Reshaping an antibody against a DUF3562 protein

The target was a DUF3562 domain-containing protein from Streptomycetaceae: MTWVWPEDEEAMRLVATRLKSAHPGADPATVEALVAGAYDELRDAKVRTFIPILTERRVRALLAMPPPDNRPTPES

The starting binder was an antibody Fv, made of paired heavy-chain and light-chain variable domains: VH: EVQLVESGGGLIQPGGSLRLSCAASGLTISDYDMHWVRQAPGKGLEWVSVLERDGSTNYADSVKGRFTISRNNSKNTLYLQMNSLRAEDTAIYYCARFRWLEDPSWGQGTLVTVSS VL: DIQMTQSPSSVSASVGDRVTITCRASQGIGASLAWYQQKPGKAPQLLIYAAKILASGVPPRFSGSGSGTDFTLTITSLQPEDFASYYCQQLQKNRRTTFGGGTKVEIK

Predicted structure:
């Protein structure tokens, strides 16, 4: 598993738990890898209280991307 | 547009030294973990070293103690100082930025040949 | 370090064939694995990240599976442009990364 600052470990577990619950069709290990990757992009942030929120938003956006079959998706 | 351009490769005798450079444009190298990866002719990719954005370094066991990764932020340039070169160091050397969730950036490589 | 054992080292196949490439990690890496395609004289290009997620612009005939230690890249209908070498890559803490030994896919 990737490195997470000790102060962020519980927050990242909670983010992963929420994302797994919201996306039951996604492989749990893949969700955890996405959370670790998004956290890594943010680990040097000056204001650390936003890291969990921004991590969750980044991964949610990645999990919502359409499949690569290029079929048009209606706008809602 | 991100561009990484390696230079400084060449022919060197065993025991010699070379310094490779990787000039970056379209990204600020101090904002990212920057890597060196090599590929011997006809062989696979081998990770060599990383310089993390916080200045921490790490090396493959095969080069530890002989190679030093560094950067000059004002020139936006990554370096690999290679000492005590051996024949098995012969390879194309790439600098790279890996991202977990996005396409990596690679240079086109610079060839290092270590031969008598 | 985590060693990546990739197999086969080469495969000859015909257009339309199903090709399967495997990587095994010497210890568990979750799903922190990427697959790359490299054509001669070119830098590697990302196909798959997080073991299963197709990179942008990658055709759906490519798929990835696995977690933990055992991973598979599958090409369901080989095309002439898929003629290349393929590598897995793992990322781990302290930013040490390692690649599999590579698989050269040749068209019969």
């Amino acid at each position: 598993m990737t490195w997470v600052w000790p102060e962020d470990e519980e927050a990242m577990r909670l983010v992963a738990t929420r994302l797994k619950s919201a996306h039951p069709g996604a492989d749990p290990a893949t969700v955890e890898a996405l959370v670790a990757g998004a956290y890594d992009e943010l680990r040097d942030a000056k204001v650390r209280t936003f890291i969990p929120i921004l991590t969750e938003r980044r991964v949610r956006a990645l999990l919502a991307m359409p499949p690569p079959d290029n079929r048009p998706t209606p706008e809602s | 547009e991100v561009q990484l351009v390696e230079s400084g490769g060449g022919l060197i005798q065993p025991g010699g030294s070379l310094r490779l450079s990787c000039a970056a444009s379209g990204l600020t190298i101090s904002d990212y973990d920057m890597h060196w990866v090599r590929q011997a002719p006809g062989k696979g990719l081998e990770w060599v070293s990383v310089l993390e954005r916080d200045g921490s370094t790490n090396y493959a066991d095969s080069v530890k103690g002989r190679f030093t990764i560094s950067r000059n932020n004002s020139k936006n340039t990554l370096y690999l100082q290679m000492n005590s070169l051996r024949a098995e160091d012969t390879a194309i050397y790439y600098c790279a930025r890996f991202r977990w969730l996005e396409d990596p950036s690679w240079g086109q490589g610079t060839l290092v040949t270590v031969s008598s | 370090d985590i060693q990546m054992t990739q197999s086969p080292s080469s495969v000859s196949a015909s257009v339309g064939d199903r090709v399967t490439i495997t990587c095994r990690a010497s210890q568990g890496i979750g799903a922190s694995l990427a697959w790359y395609q490299q054509k001669p004289g070119k830098a590697p290009q990302l196909l798959i990240y997080a073991a299963k997620i197709l990179a942008s612009g990658v055709p759906p005939r490519f798929s990835g599976s696995g977690s933990g230690t055992d991973f598979t890249l599958t090409i369901t209908s080989l095309q002439p442009e898929d003629f290349a070498s393929y590598y897995c890559q793992q990322l781990q803490k302290n930013r040490r990364t390692t690649f599999g030994g590579g698989t050269k896919v040749e068209i019969k």

The site centred on a helical stretch of the target, where small residues such as A29, T30, A33 and G37 surrounded L34, with L62 nearby. Around it lay W3 and the charged D27, D40, E41, R43, D44 and R58. The antibody's CDR-H3 and CDR-L2 loops covered the nonpolar middle, while salt bridges lined the edges.

Residues are numbered sequentially along each chain, not by an antibody scheme. All structures and binding outcomes here came from computation rather than measurement.

1. With heavy-chain R99E + light-chain S32N, predicted association with the target deteriorated sharply from that of the starting design. Heavy-chain R99, in CDR-H3, had rested against the target's E41 and formed a salt bridge with it, while light-chain S32, in CDR-L1, only grazed the target's T2 and A33. The variant could not be placed reliably. Repulsion between the new glutamate and E41 was a plausible cause, though the swaps were not separated. The starting design remained the current lead.

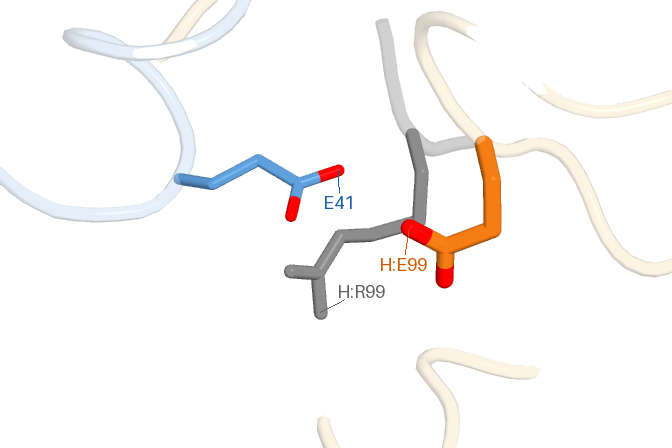
Heavy-chain R99E beside the target's E41, with the old side chain in gray, the new one in orange and the target in blue. Only one of the repeated predictions is pictured each time, with dashes for its possible hydrogen bonds; the text goes by what most predictions agree on, which may be fewer bonds.

2. The light-chain I53M variant was predicted to bind more strongly. At this CDR-L2 position, isoleucine had packed only against the target's T30, whereas methionine also reached L34 and L62. Its longer, flexible side chain probably fitted that hydrophobic patch better. The backbone of light-chain A50 also gained a hydrogen bond to T30, although heavy-chain R99 and W100 lost their packing against the target's E41 and T2, respectively. This design became the current lead.

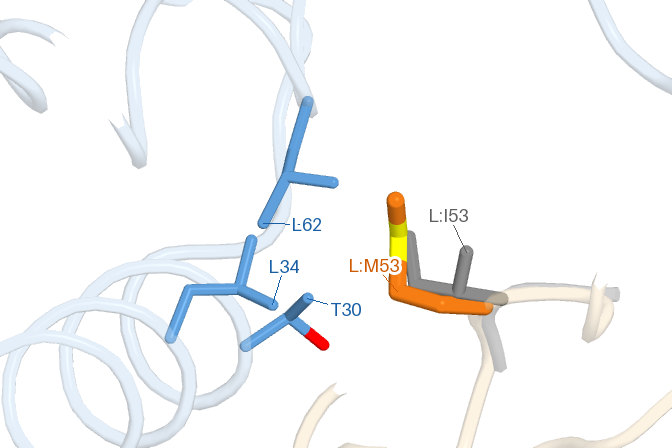
Light-chain I53M with the target's T30, L34 and L62.

3. Of the current lead and the heavy-chain E52Y + light-chain K52Y variant, the better predicted binder was the lead, by far. Heavy-chain E52, in CDR-H2, had formed a salt bridge with the target's R43, and light-chain K52, in CDR-L2, with the target's D27. Neutral tyrosines could replace neither charge pairing, which may explain why no dependable binding arrangement emerged. Both swaps were dropped.

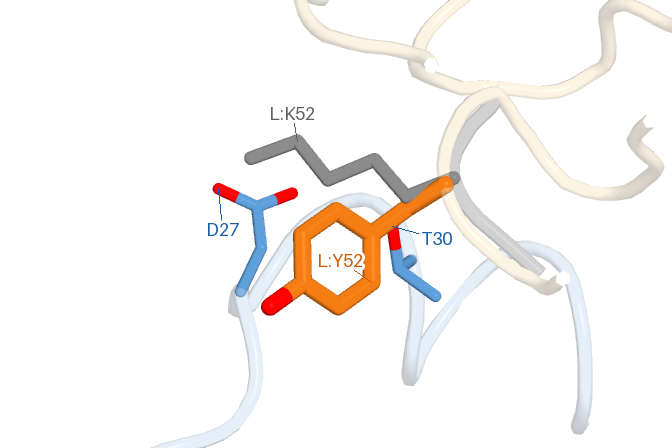
Light-chain K52Y near the target's D27 and T30.

4. The computed consequence of heavy-chain E52F was preserved binding. Phenylalanine merely brushed the target's R43, giving up the salt bridge. Light-chain R95 also lost its bridge to the target's D40, while heavy-chain L101 gained packing against the target's R58. The glutamate thus looked dispensable, casting suspicion on light-chain K52Y in the previous design, although phenylalanine is an imperfect stand-in for tyrosine. The lead was unchanged.

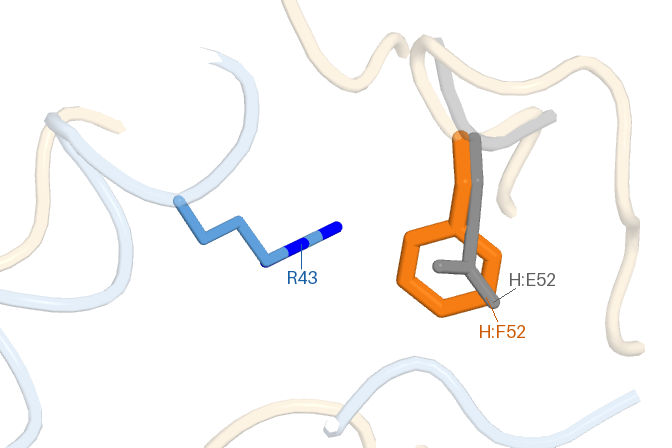
Heavy-chain E52F beside the target's R43.

5. With light-chain A31D, the modelled association became much weaker. This CDR-L1 alanine had sat against the target's A29, and the aspartate variant found no convincing position on the target. A charged group is costly to strip of water, and the methyl side chain of A29 presumably offered nothing in return. Alanine stayed.

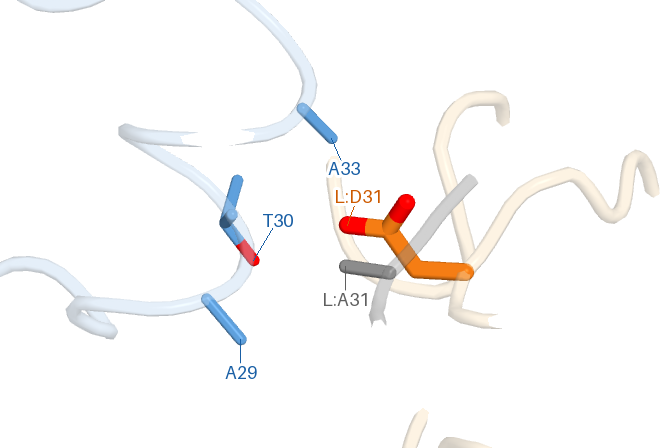
Light-chain A31D with the target's A29, T30 and A33.

6. The heavy-chain Y32N + light-chain S32Y variant was expected to bind about as strongly as the current lead. The heavy-chain position, in CDR-H1, had no lasting target contact before or after. The new light-chain tyrosine lay against the target's A33 and A36, where serine had hardly reached the surface. Meanwhile, heavy-chain E52 and R99 lost their salt bridges, and heavy-chain L101 lost its packing against the target's L62. Gains and losses may have cancelled, and neither swap was kept.

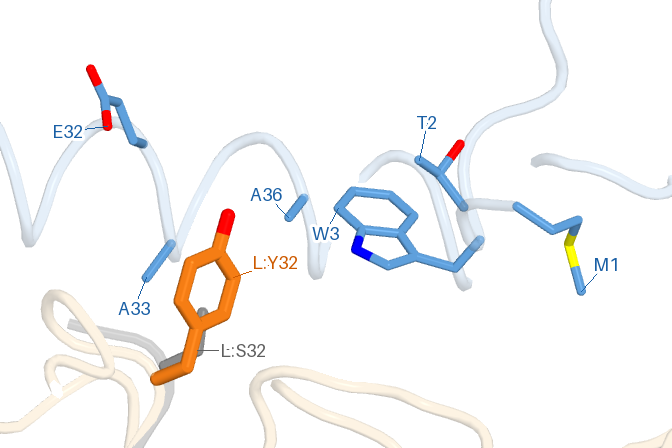
Light-chain S32Y among target residues including T2, W3, A33 and A36.

7. Between the current lead and light-chain A31F + S32G, the prediction strongly favored the lead. The variant had no trustworthy bound structure. Phenylalanine may have been too bulky where alanine had met the target's A29, and glycine may have loosened CDR-L1. Together with light-chain A31D, this suggested a need for a small, uncharged residue at position 31, though the glycine's share was unknown.

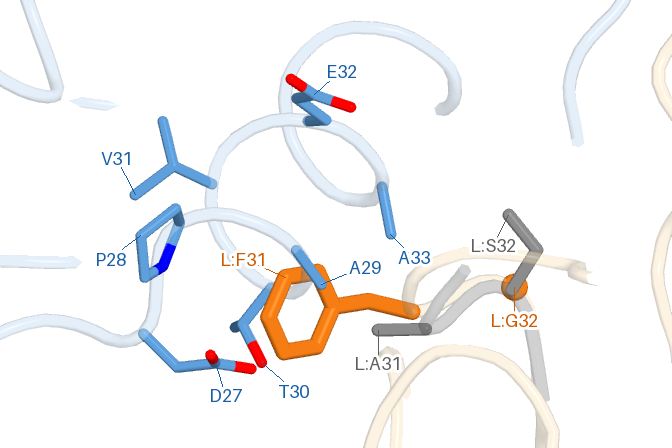
Light-chain A31F + S32G laid onto the earlier design's pose, beside target residues D27 through A33.

8. The predicted consequence of heavy-chain W100L + light-chain S32K was greatly strengthened binding. In the current lead, the CDR-H3 tryptophan had packed only against the target's G37, whereas leucine met W3, A36 and G37. The new lysine also leaned on W3, replacing serine's glancing contacts. In CDR-L3, light-chain L91 and N94 closed in on W3 too, with L91 adding a backbone hydrogen bond. Heavy-chain D33 and E52 lost their bridges to the target's R43, but D33 also escaped the like charge of the target's D40. The smaller leucine and the lysine's long hydrocarbon stem may together have formed a cradle for W3. Both swaps were carried into the new lead.

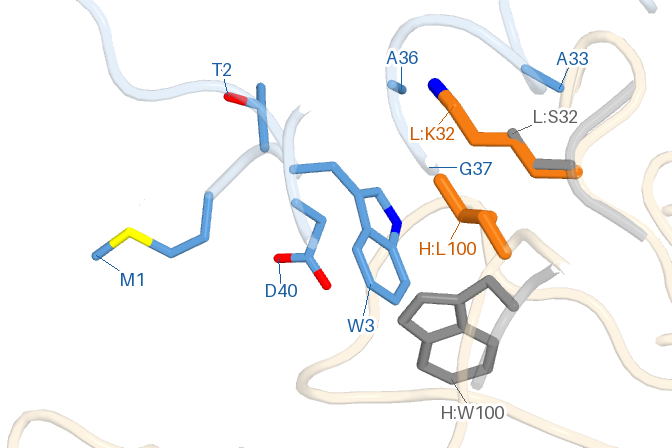
Heavy-chain W100L + light-chain S32K with target residues including W3, A36, G37 and D40.

9. With light-chain N94K, the computed association seemed to hold. Lysine kept this CDR-L3 position's packing against the target's W3 and added a salt bridge to D40, but it also approached the target's positive R43. Attraction and repulsion possibly offset each other, and the swap was not adopted.

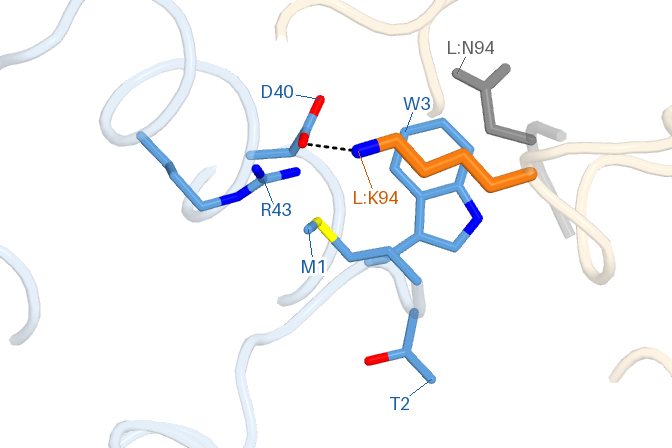
Light-chain N94K near the target's W3, D40 and R43.

10. The heavy-chain D103N variant was predicted to bind about as strongly as the current lead. Neither aspartate nor asparagine made a persistent target contact from this CDR-H3 position, so removing the charge apparently mattered little. The lead stood.

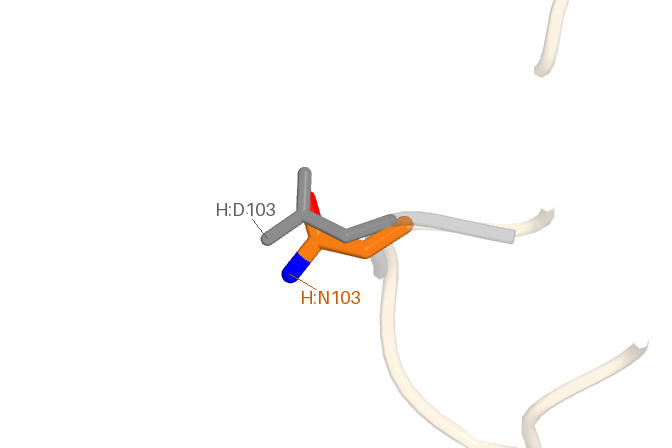
Heavy-chain D103N, with no target residue close enough to draw.

11. Of the current lead and heavy-chain I29V + E52F, neither was clearly the better binder in the prediction. Position 29, in CDR-H1, had no steady hold on the target with either side chain. Heavy-chain E52 had by now lost its partner, and phenylalanine there reached the target's M1. Packing against a possibly mobile chain end may have been worth little. Neither swap went forward.

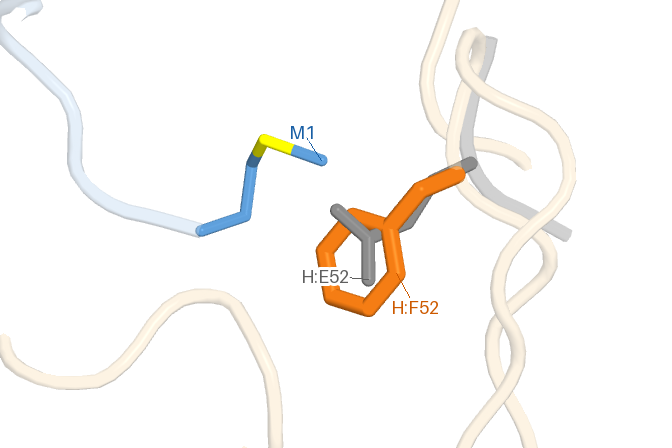
Heavy-chain E52F beside the target's M1.

12. The modelled consequence of heavy-chain D33S was essentially unchanged binding. This CDR-H1 aspartate only skimmed the target's R43 in the current lead, and serine made no stable contact. With the salt bridge already gone, there was probably little to lose. The lead kept its aspartate.

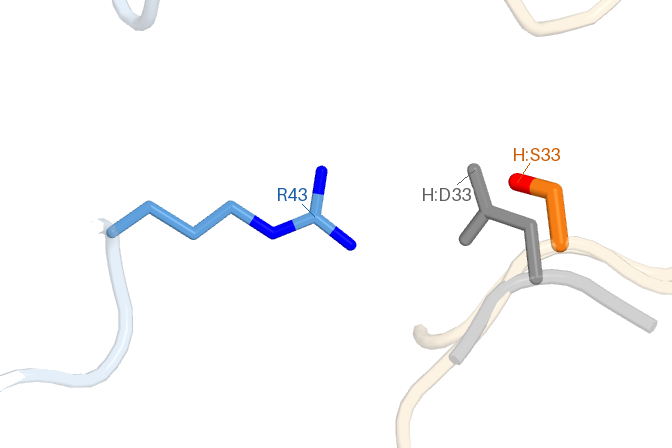
Heavy-chain D33S near the target's R43.

13. With heavy-chain D103N + P104T, predicted association stayed about level. Neither original CDR-H3 residue had engaged the target consistently, and threonine did not either, but asparagine now formed a hydrogen bond to the target's E41. Since D103N alone had not done so, replacing proline may have let the loop adjust. The bond brought no evident benefit, and the pair was set aside.

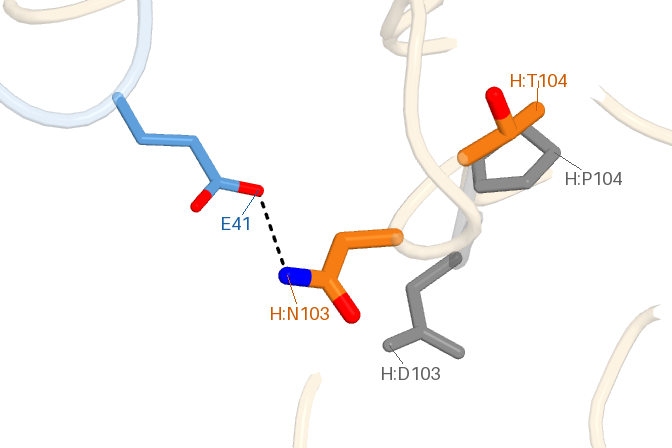
Heavy-chain D103N + P104T with the target's E41.

14. The light-chain Q92H variant was expected to bind about as well as the current lead. Glutamine at this CDR-L3 position had made only faint contact with the target's W3, while histidine formed a backbone hydrogen bond to it. The contacts did not explain why this brought no gain. Glutamine was retained.

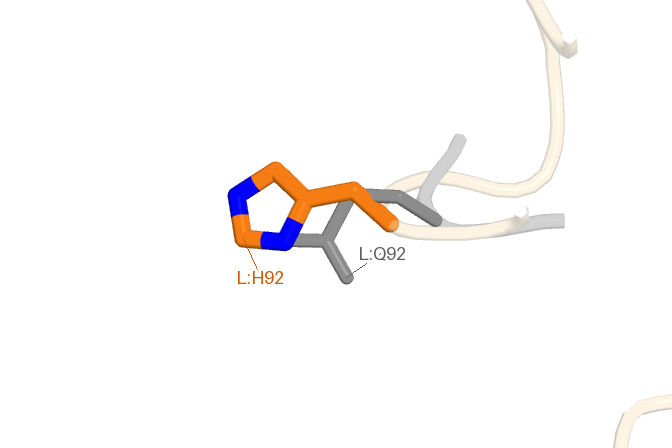
Close-up of light-chain Q92H.

15. Of the current lead and heavy-chain W100 restored by L100W + light-chain M53I, the lead was by far the better predicted binder. Tryptophan touched the same target residues as leucine, W3, A36 and G37, but isoleucine kept only T30 and gave up L34 and L62. The backbone hydrogen bonds from light-chain A50 and L91 disappeared, as did light-chain N94's packing against W3, and heavy-chain D33 again neared the target's like-charged D40. New contacts, from heavy-chain R53 to the D40 backbone and from light-chain K32 to the target's A33, evidently did not compensate. The two reversals could not be weighed separately, but K32 alone did not sustain the predicted gain.

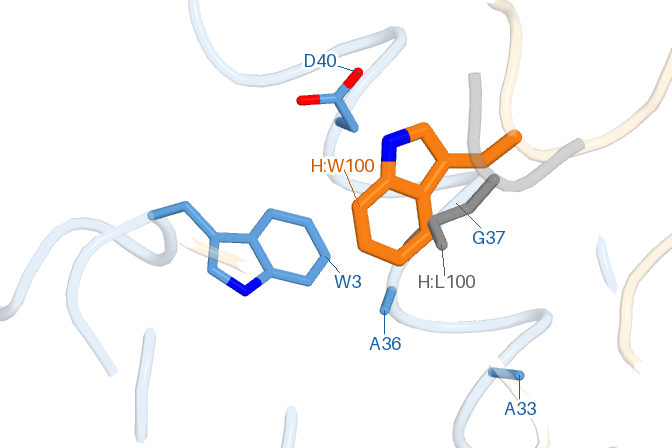
Heavy-chain L100W with the target's W3, A33, A36, G37 and D40.

The best design overall was design 8, which carried heavy-chain W100L with light-chain S32K + I53M. It had a confidently modelled interface and was predicted to bind far better than the start.

Its sequence was: VH: EVQLVESGGGLIQPGGSLRLSCAASGLTISDYDMHWVRQAPGKGLEWVSVLERDGSTNYADSVKGRFTISRNNSKNTLYLQMNSLRAEDTAIYYCARFRLLEDPSWGQGTLVTVSS VL: DIQMTQSPSSVSASVGDRVTITCRASQGIGAKLAWYQQKPGKAPQLLIYAAKMLASGVPPRFSGSGSGTDFTLTITSLQPEDFASYYCQQLQKNRRTTFGGGTKVEIK

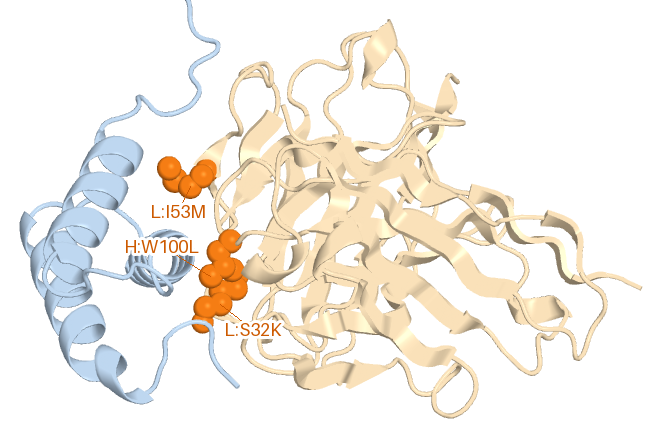
The whole final complex, with the target in pale blue, the binder in pale orange and side chains that differ from the start as orange spheres.

What this target wanted, according to the predictions, was close packing in two places. On its T30, L34 and L62 patch, they favored a long, flexible nonpolar side chain at light-chain 53, supported by light-chain Y49 and A50 and heavy-chain L101. Around its W3, they favored a medium-sized aliphatic residue at heavy-chain 100 paired with lysine at light-chain 32, alongside light-chain L91 and N94.

The predictions also favored keeping light-chain 31 small and uncharged. Less certainly, because the evidence came from paired swaps, they argued against removing the positive charge of light-chain K52 opposite the target's D27, or placing an acid at heavy-chain 99. Heavy-chain R53 kept its salt bridge to the target's D44 but was never swapped. Bridges to the target's R43 appeared expendable, and extra polar contacts to D40 or E41 offered no clear predicted advantage.